User: The target is a DUF5655 domain-containing protein from Micrococcales: MDLAEYLAAHEDSRALFDELRRVILKLGPVTERASVSQVAFRDRRTFALAWAPGQYLGERAAPLVLSVVLPWRDADPRWKEIVGPRSGGFLHHLELHGTSEIDDQVKTWIAAAYAAARS

The starting binder is a nanobody: EVKLVESGGGLVQPGGSLRLSCAASGGISPYDTLGWYRQTPGKQRDLVADIVLLELTYYGDSVKGRFTISRDNTKNTVYLQMNSLKPEDTAVYYCARIRYRRRGGVDTKTYYWGQGTQVTVSS

Structure prediction before any mutation:
């Protein structure tokens, strides 16, 4: 089951994806690239990704994960996992369970990732 | 228990190509980084390339433009396509799984290694 099929079958994941996509696409020029396992958002470089861990980990997994690339390792405890350092900085994974979690803090992180990709 | 099995090494002439494969068993988390390192006798393992998810790749400077890392999540497999090989690419190549864990605000990084595959670039 690819990501598009997964989102079609899982309403909570789809609702999260649609809201996240709406927030990200309002930033400015953004290219969206879908694959079997993720949607990547990029301007020059990938700055954010959306994916559903349920494709791999089963139904107990979070409905959606937002992954953002920041030039620093952020200390906030909301981050599930942080990968790096790598070229372009650190990849931060945030598990999302409801659209209310896409709050001003999350929008600020996404905007920072977008700005970093353009610099 | 994660097990990594490399294949595809061998002897090749300068300018040639090889494709390395690494099959990872035991269930790979999408949070894990997969990669390739290489080592010559008496030296540390050097990062060749790694990949997070399907799109976030990193390459060591000496291989950029010649090597391509890719990942097939349906087979839990990572690949390294090596083109325009040079004698200085001669090394044992190791597949690596890097697990990043965050618990109680403490971050840890654990490496899991394959047994390695020899790549020799020689006339």
């Amino acid at each position: 089951m690819d990501l598009a099929e997964y989102l079609a079958a899982h309403e909570d994941s789809r609702a999260l994806f649609d809201e996240l996509r709406r927030v990200i696409l309002k930033l400015g020029p953004v290219t969206e690239r879908a694959s079997v396992s993720q949607v990547a958002f990029r301007d020059r470089r990938t700055f954010a990704l959306a994916w559903a861990p349920g494709q791999y980990l089963g139904e107990r997994a979070a409905p959606l994960v937002l992954s953002v690339v920041l030039p620093w390792r952020d200390a906030d405890p909301r981050w599930k996992e942080i990968v790096g350092p790598r070229s372009g900085g650190f990849l931060h994974h945030l598990e999302l369970h409801g659209t209310s979690e896409i709050d001003d803090q999350v929008k600020t992180w996404i905007a920072a990732a977008y700005a970093a990709a353009r610099s | 228990e994660v097990k990594l099995v490399e294949s595809g090494g061998g002897l090749v002439q300068p300018g040639g190509s090889l494709r390395l494969s690494c099959a990872a068993s035991g269930g790979i988390s999408p949070y894990d980084t997969l990669g390739w390192y290489r080592q010559t006798p008496g030296k540390q393992r050097d990062l060749v390339a790694d990949i997070v998810l399907l799109e976030l790749t990193y390459y060591g400077d000496s291989v950029k433009g010649r090597f391509t890392i890719s990942r097939d999540n349906t087979k839990n497999t990572v690949y390294l396509q090596m083109n325009s090989l040079k004698p200085e690419d001669t090394a044992v190549y190791y597949c690596a799984r890097i697990r990043y864990r965050r618990r109680g605000g403490v971050d840890t990084k654990t490496y899991y290694w394959g047994q390695g595959t020899q790549v020799t670039v020689s006339s």

Where does it sit?

Reply: It covers target strands bearing Leu49, Trp51, Val83 and Leu91, bordered by Arg33, Arg42, Arg73 and Arg86. The nanobody's CDR2 loop supplies much of the contact, flanked by CDR1 and CDR3. Numbering is sequential along each chain, with no antibody scheme. All structures and outcomes here are predictions, and experiments might disagree.

User: How does Thr33Val + Val52Thr + Tyr58Asn rank against the start? Thr33 grazes target Val83, Val52 rests on target Leu91, and Tyr58 on target Ser87.

Reply: About level in the predictions, so the start remains the current lead. Thr52 meets target Arg86 and Leu91, while Val33 and Asn58 make only glancing contact. Small gains and losses may cancel.

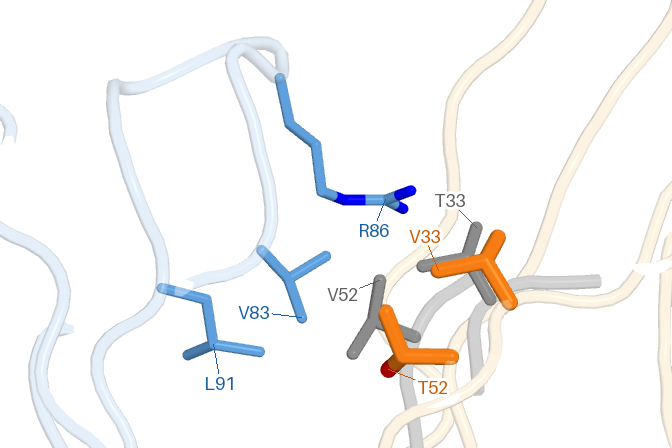
Val52Thr and Thr33Val near target Val83, Arg86 and Leu91, with old side chains gray, new ones orange and target residues blue. Each close-up shows one of several predicted models, with close polar atoms joined by dashes; the description keeps to bonds found in a majority of the models.

User: Does Thr33Val + Leu54Asp strengthen the hold? Thr33 skims target Val83, and Leu54 lies against target Gln38, hydrogen-bonding to it through the backbone.

Reply: Yes, predicted binding strengthens, and this becomes the current lead. Val33 settles onto target Val83, while Asp54 only brushes target Ser35, Ser37 and Gln38. An acid may suit this arginine-bordered site, but neither substitution can be credited alone.

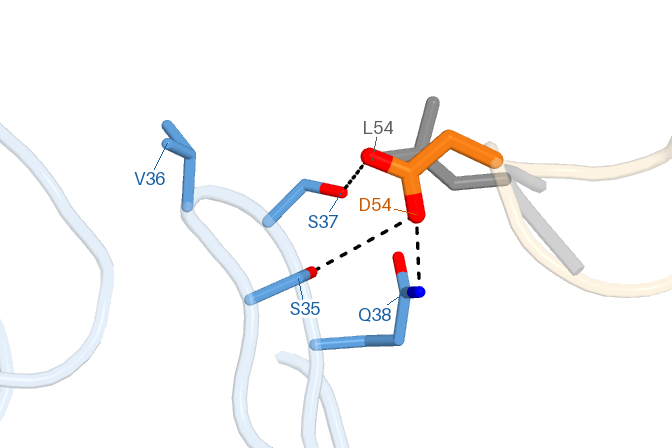
Leu54Asp beside target Ser35, Val36, Ser37 and Gln38.

User: Would Leu56Val + Arg102Gln be a step backward? Leu56 touches target Thr46, Leu91 and Arg86. Arg102 hydrogen-bonds to the target backbone at Asp76 and Trp79 and lies along Lys80 to Ile82.

Reply: Yes, modelled binding worsens, and the pair is dropped. Val56 shifts to target Leu49, keeping a backbone bond to Arg86. Gln102 bonds to target Arg73 and touches Ile82, but loses arginine's bonds to the target backbone, a plausible cost.

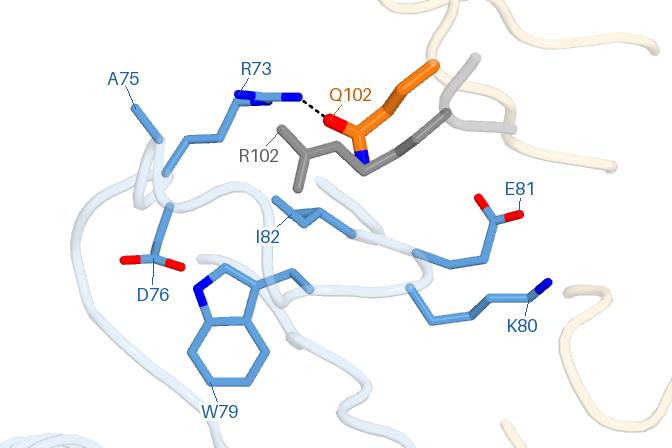
Arg102Gln among target Arg73, Asp76, Trp79 and Ile82.

User: Where does Tyr58Glu rank against the current lead? The tyrosine leans on target Ser87.

Reply: Above it, by prediction, so it is carried forward. Glu58 contacts target Arg86 and hydrogen-bonds to both the backbone and side chain of Ser87. This lone substitution suggests that the target loop prefers a hydrogen-bonding partner to a resting ring.

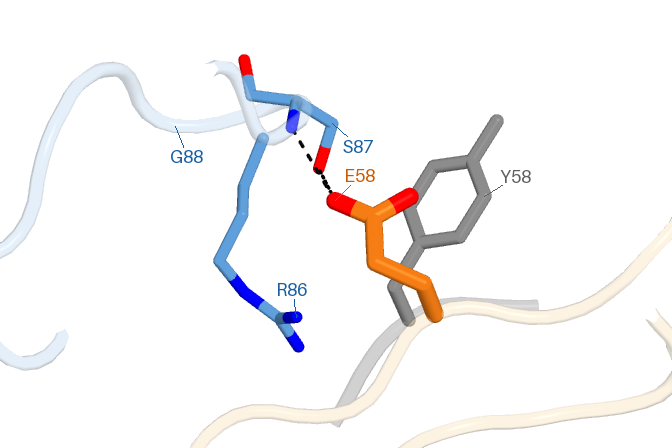
Tyr58Glu beside target Arg86, Ser87 and Gly88.

User: Does Tyr31His + Leu53Phe + Glu58Gln tighten binding? Tyr31 contacts target Trp51, Lys80, Glu81, His93 and Glu95. Leu53 meets target Gln38, Leu49, Trp51 and His93, and Glu58 bonds to target Ser87.

Reply: Yes, binding is predicted to tighten, and all three join the current lead. His31 keeps target Trp51 and His93, Phe53 covers the same residues as leucine, and Gln58 retains the bond to the target's Ser87 backbone. Binder Asp54 also gains a salt bridge to target Arg33. The phenyl ring may fill its patch better, though this round cannot separate the contributions.

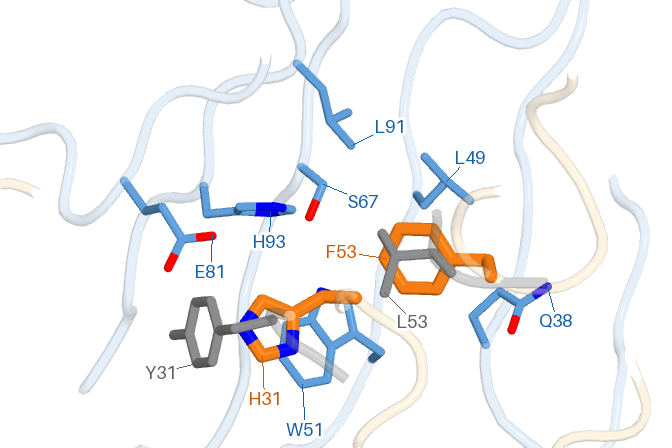
Leu53Phe and Tyr31His around target Gln38, Leu49, Trp51 and His93.

User: Would Tyr100Val + Asp107Glu set the binder back? Tyr100 covers target Val83 and Gly84, and Asp107 forms a salt bridge with target Arg73.

Reply: No, the computed result is more like standing still, and neither is kept. Val100 still touches target Val83, while Glu107 preserves the bridge and reaches target Ile82. Retaining the main contacts probably explains the tolerance.

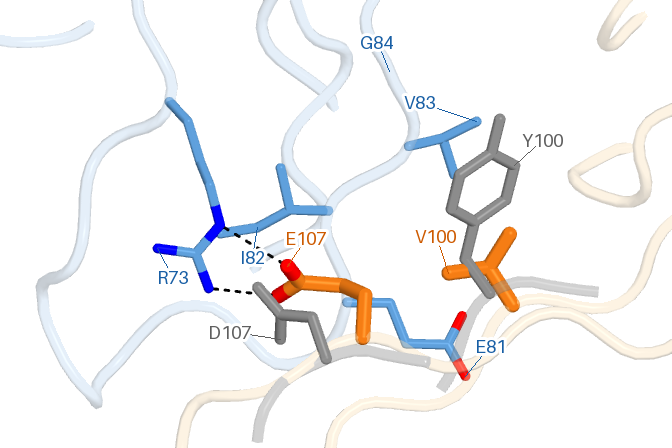
Tyr100Val and Asp107Glu near target Arg73, Ile82, Val83 and Gly84.

User: How does Pro30Met + Tyr100Leu + Arg102Leu compare? Pro30 sits against target Ser37, Trp51 and Tyr56, Tyr100 against target Val83 and Gly84, and Arg102 bonds to target Asp76 and Trp79.

Reply: It is predicted far below the current lead, which stays. Met30 loses target Trp51, Leu100 keeps only target Val83, and Leu102 finds no stable partner. Leucine's side chain cannot replace arginine's hydrogen bonds, which is likely part of the damage.

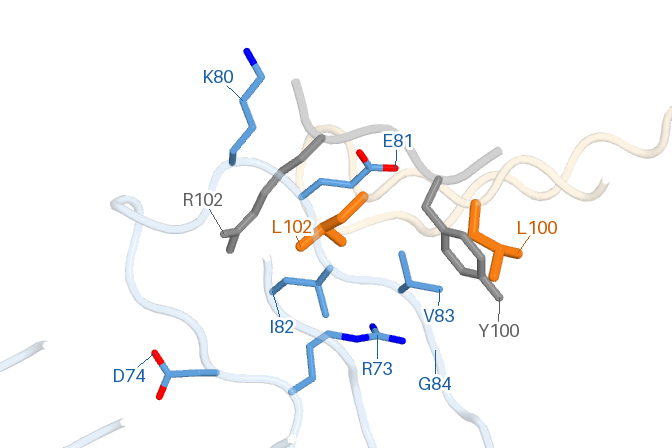
Arg102Leu and Tyr100Leu along target Lys80 to Gly84.

User: Does Gln58Asn improve the grip? Gln58 touches target Arg86 and bonds to the Ser87 backbone.

Reply: No, expected binding stays roughly where it is, and Gln58 remains. Asn58 makes both contacts here, unlike in the first round, so the shorter amide appears sufficient in this setting.

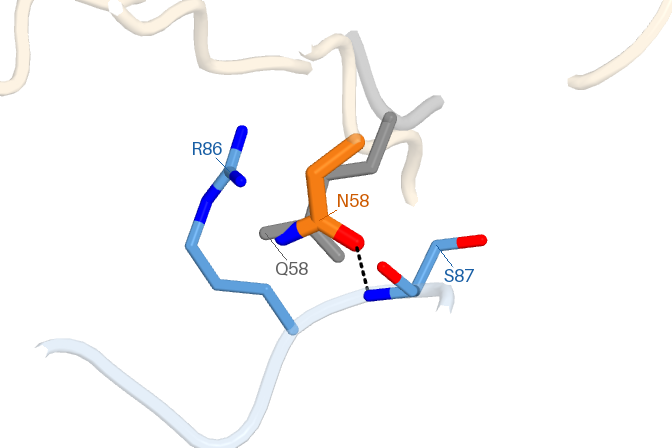
Gln58Asn beside target Arg86 and Ser87.

User: Is Pro30Tyr + Phe53Asn + Arg102Asn a step backward? Pro30 and Phe53 share target Trp51 among their partners, and Arg102 holds the target backbone at Asp76 and Trp79.

Reply: Yes, predicted binding falls sharply, and the set is discarded. Tyr30 keeps target Trp51 and Tyr56 but loses Ser37. Asn53 bonds to target Gln38 but leaves Trp51 and His93, and Asn102 bonds to target Arg73 and Glu81 instead. The new polar contacts apparently cannot replace the ring's packing and arginine's reach.

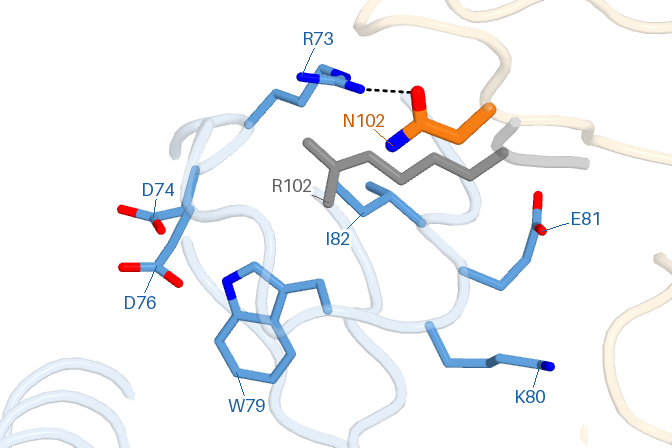
Arg102Asn among target Arg73, Asp76, Trp79 and Glu81.

User: How should Asp107Tyr be ranked? The aspartate pairs with target Arg73.

Reply: Below the current lead in predicted binding, so Asp107 stays. Tyr107 lies against target Arg73 and Ile82 but cannot form the salt bridge. Since glutamate is tolerated here, negative charge seems to matter more than added bulk.

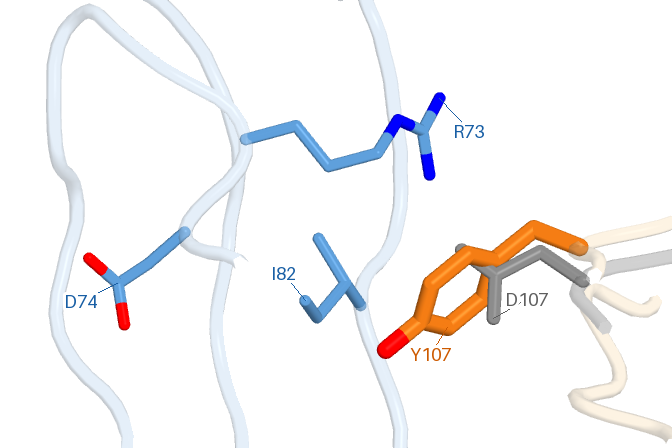
Asp107Tyr near target Arg73, Asp74 and Ile82.

User: Does Asp50Trp + Tyr100Gln strengthen binding? Asp50 has a salt bridge to target Arg86, and Tyr100 rests on target Val83 and Gly84.

Reply: No, modelled binding gets much weaker, and neither is adopted. Trp50 touches target Val83 and Arg86 without pairing charges, and Gln100 only skims the target strand. Either the lost bridge or the lost packing could be responsible.

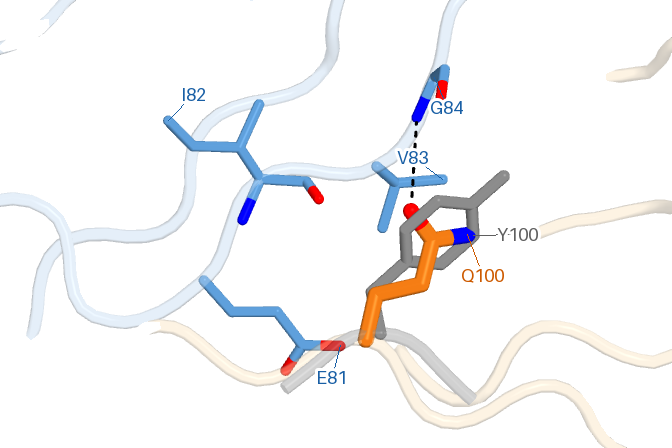
Tyr100Gln along target Glu81, Ile82, Val83 and Gly84.

User: Would Asp54Lys + Glu55Arg + Gln58Tyr lose ground? Asp54 pairs with target Arg33, Glu55 with target Arg33 and Arg42, and Gln58 bonds to target Ser87.

Reply: Yes, a great deal by prediction, so the current lead stands. Lys54 hardly reaches target Gln38, Arg55 puts positive charge near target Arg33, and Tyr58 loses the hydrogen bond. Turning attraction into repulsion is a likely cause.

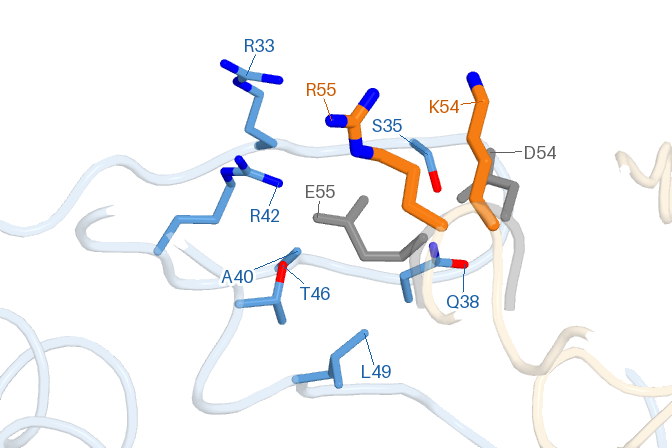
Glu55Arg and Asp54Lys near target Arg33, Gln38 and Arg42.

User: Where does Pro30Leu + Ile51Leu + Tyr100Ile place? Pro30 meets target Ser37, Trp51 and Tyr56, Ile51 grazes target Arg86, and Tyr100 covers target Val83 and Gly84.

Reply: Far below the current lead as computed, and it is set aside. Leu30 keeps only target Ser37, Leu51 remains peripheral, and Ile100 touches target Val83 and adds a backbone bond to Glu81. Losing proline's rigidity and aromatic neighbours may hurt, as may binder Arg102's lost bond to target Trp79.

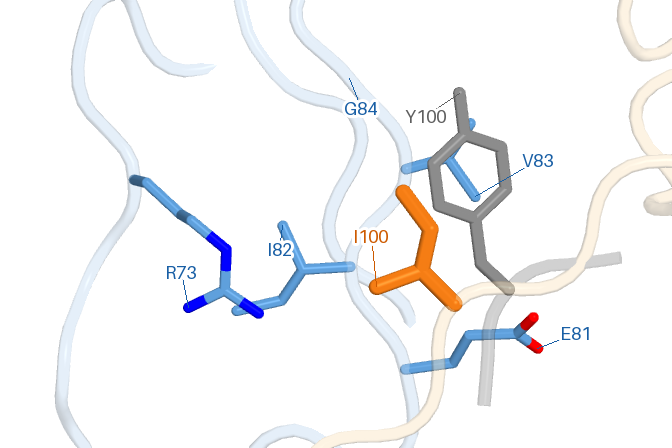
Tyr100Ile beside target Glu81, Val83 and Gly84.

User: Does Asp54Phe + Leu56Asp + Arg102Leu give a firmer hold? Asp54 engages target Arg33 and Gln38, Leu56 rests on target Thr46 and Leu91, and Arg102 bonds to target Asp76 and Trp79.

Reply: No, the predicted hold is far weaker, and nothing carries forward. Phe54 has no lasting contact, Asp56 trades its packing partners for a salt bridge to target Arg86, and Leu102 touches only target Ile82. The new bridge evidently cannot offset losses at three positions.

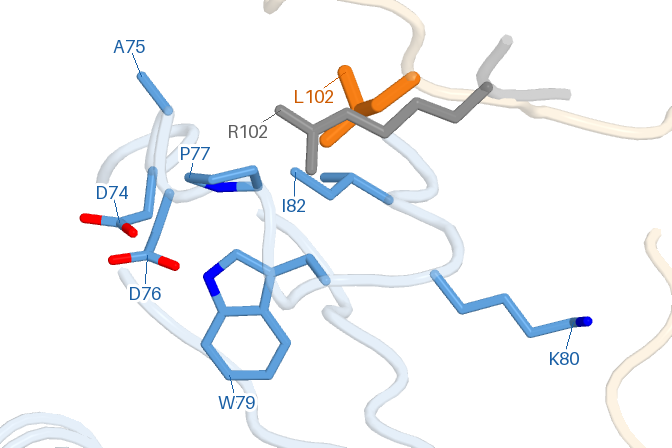
Arg102Leu among target Asp76, Trp79, Lys80 and Ile82.

User: Would Pro30Asn + Phe53Tyr + Leu56Asp be a setback? Pro30 touches target Ser37, Trp51 and Tyr56, Phe53 covers target Gln38, Leu49, Trp51 and His93, and Leu56 meets target Thr46 and Leu91.

Reply: Yes, a large predicted one, leaving the current lead unchanged. Asn30 bonds to target Gln38 and keeps Trp51, Tyr53 leaves target Trp51 and His93 for Leu91, and Asp56 again pairs with target Arg86. Disrupted nonpolar packing is a plausible explanation.

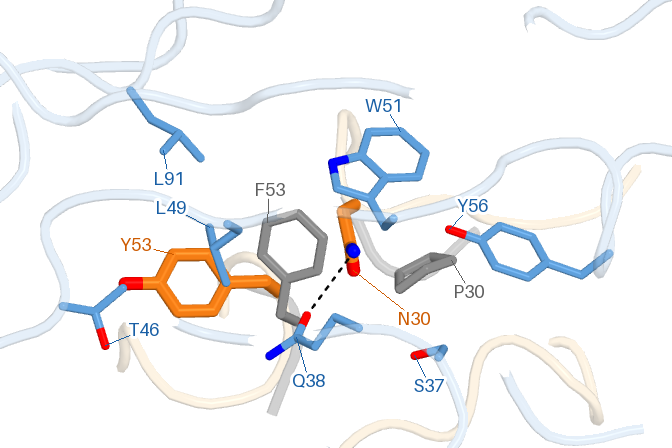
Phe53Tyr and Pro30Asn around target Gln38, Trp51, Tyr56 and Leu91.

User: How does Phe53Leu rank by itself? The ring spans target Gln38, Leu49, Trp51 and His93.

Reply: Below the current lead in modelled binding, so Phe53 stays. Leu53 touches target Leu49, Trp51 and Leu91 and makes a backbone bond to Gln38, but loses His93. Binder Asp54 also loses its bridge to target Arg33. This isolates a benefit of phenylalanine, perhaps from both filling the patch and positioning its neighbour.

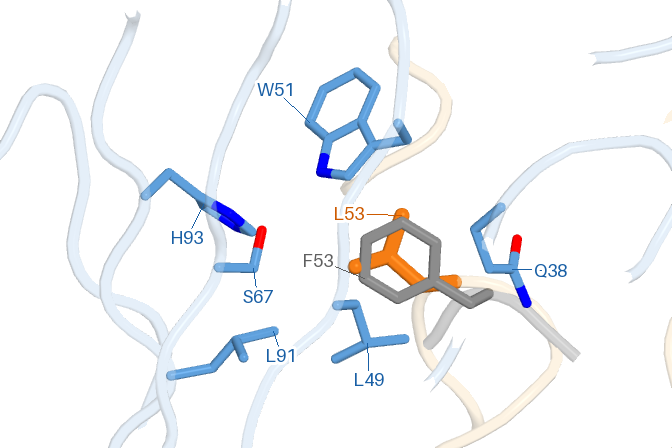
Phe53Leu among target Gln38, Leu49, Trp51, Leu91 and His93.

User: Does His31Tyr + Phe53Leu + Asp54Leu strengthen the interaction? His31 and Phe53 both contact target Trp51 and His93, while Asp54 engages target Arg33 and Gln38.

Reply: No, binding is expected to weaken, and the current lead is retained. Tyr31 regains target Lys80, Glu81 and Glu95, but Leu53 keeps only target Leu49 and Trp51, and Leu54 just a backbone bond to target Gln38. Tyrosine's wider reach seems not to repay the lost ring and salt bridge.

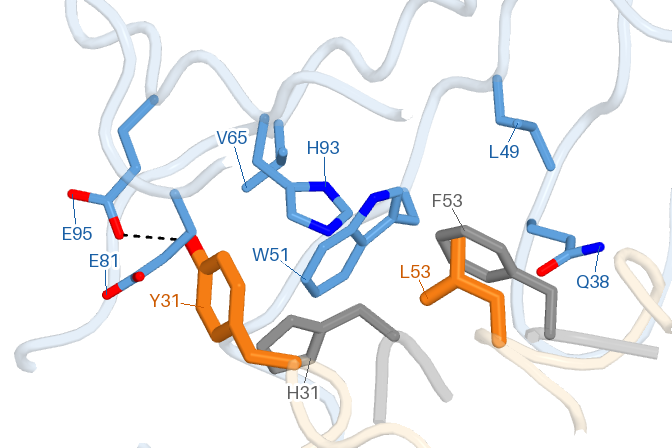
His31Tyr and Phe53Leu near target Leu49, Trp51, His93 and Glu95.

User: Which design comes out best overall?

Reply: The one carrying Tyr31His + Thr33Val + Leu53Phe + Leu54Asp + Tyr58Gln. It is predicted to bind far better than the start, with a confidently modelled interface.

Its sequence is: EVKLVESGGGLVQPGGSLRLSCAASGGISPHDVLGWYRQTPGKQRDLVADIVFDELTQYGDSVKGRFTISRDNTKNTVYLQMNSLKPEDTAVYYCARIRYRRRGGVDTKTYYWGQGTQVTVSS

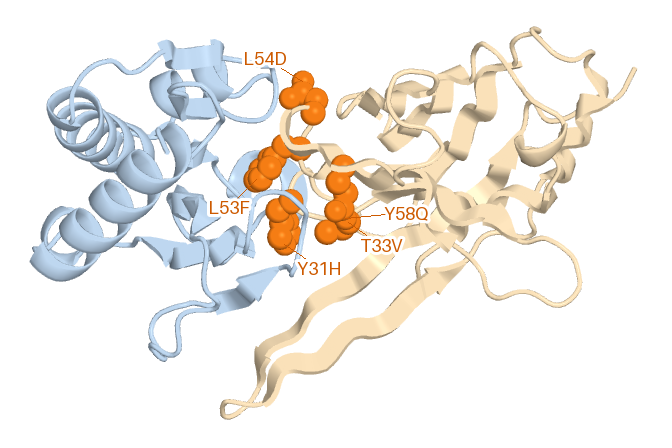
The final complex, with the target pale blue, the binder pale orange and side chains that differ from the start as orange spheres.

User: What does this target want from a binder?

Reply: The predictions favor a nonpolar centre with acids facing the target's surrounding arginines. Single substitutions give the clearest support for phenylalanine at binder position 53, over target Leu49, Trp51 and His93, and for an acid at binder 107, facing target Arg73. They also support a hydrogen-bonding Glu, Gln or Asn at binder 58, beside target Ser87.

Combined substitutions suggest, less directly, keeping binder Asp50 against target Arg86, Asp54 and Glu55 near target Arg33 and Arg42, and Arg102 reaching the target backbone at Asp76 and Trp79. Binder Pro30, Leu56 and Tyr100 supply packing, though valine appears tolerable at 100.

The predictions disfavor designs that put positive charge at binder 54 and 55, shorten Arg102, replace Pro30, or make 53 or 56 smaller or more polar. A new hydrogen bond or salt bridge does not reliably pay for the packing it displaces.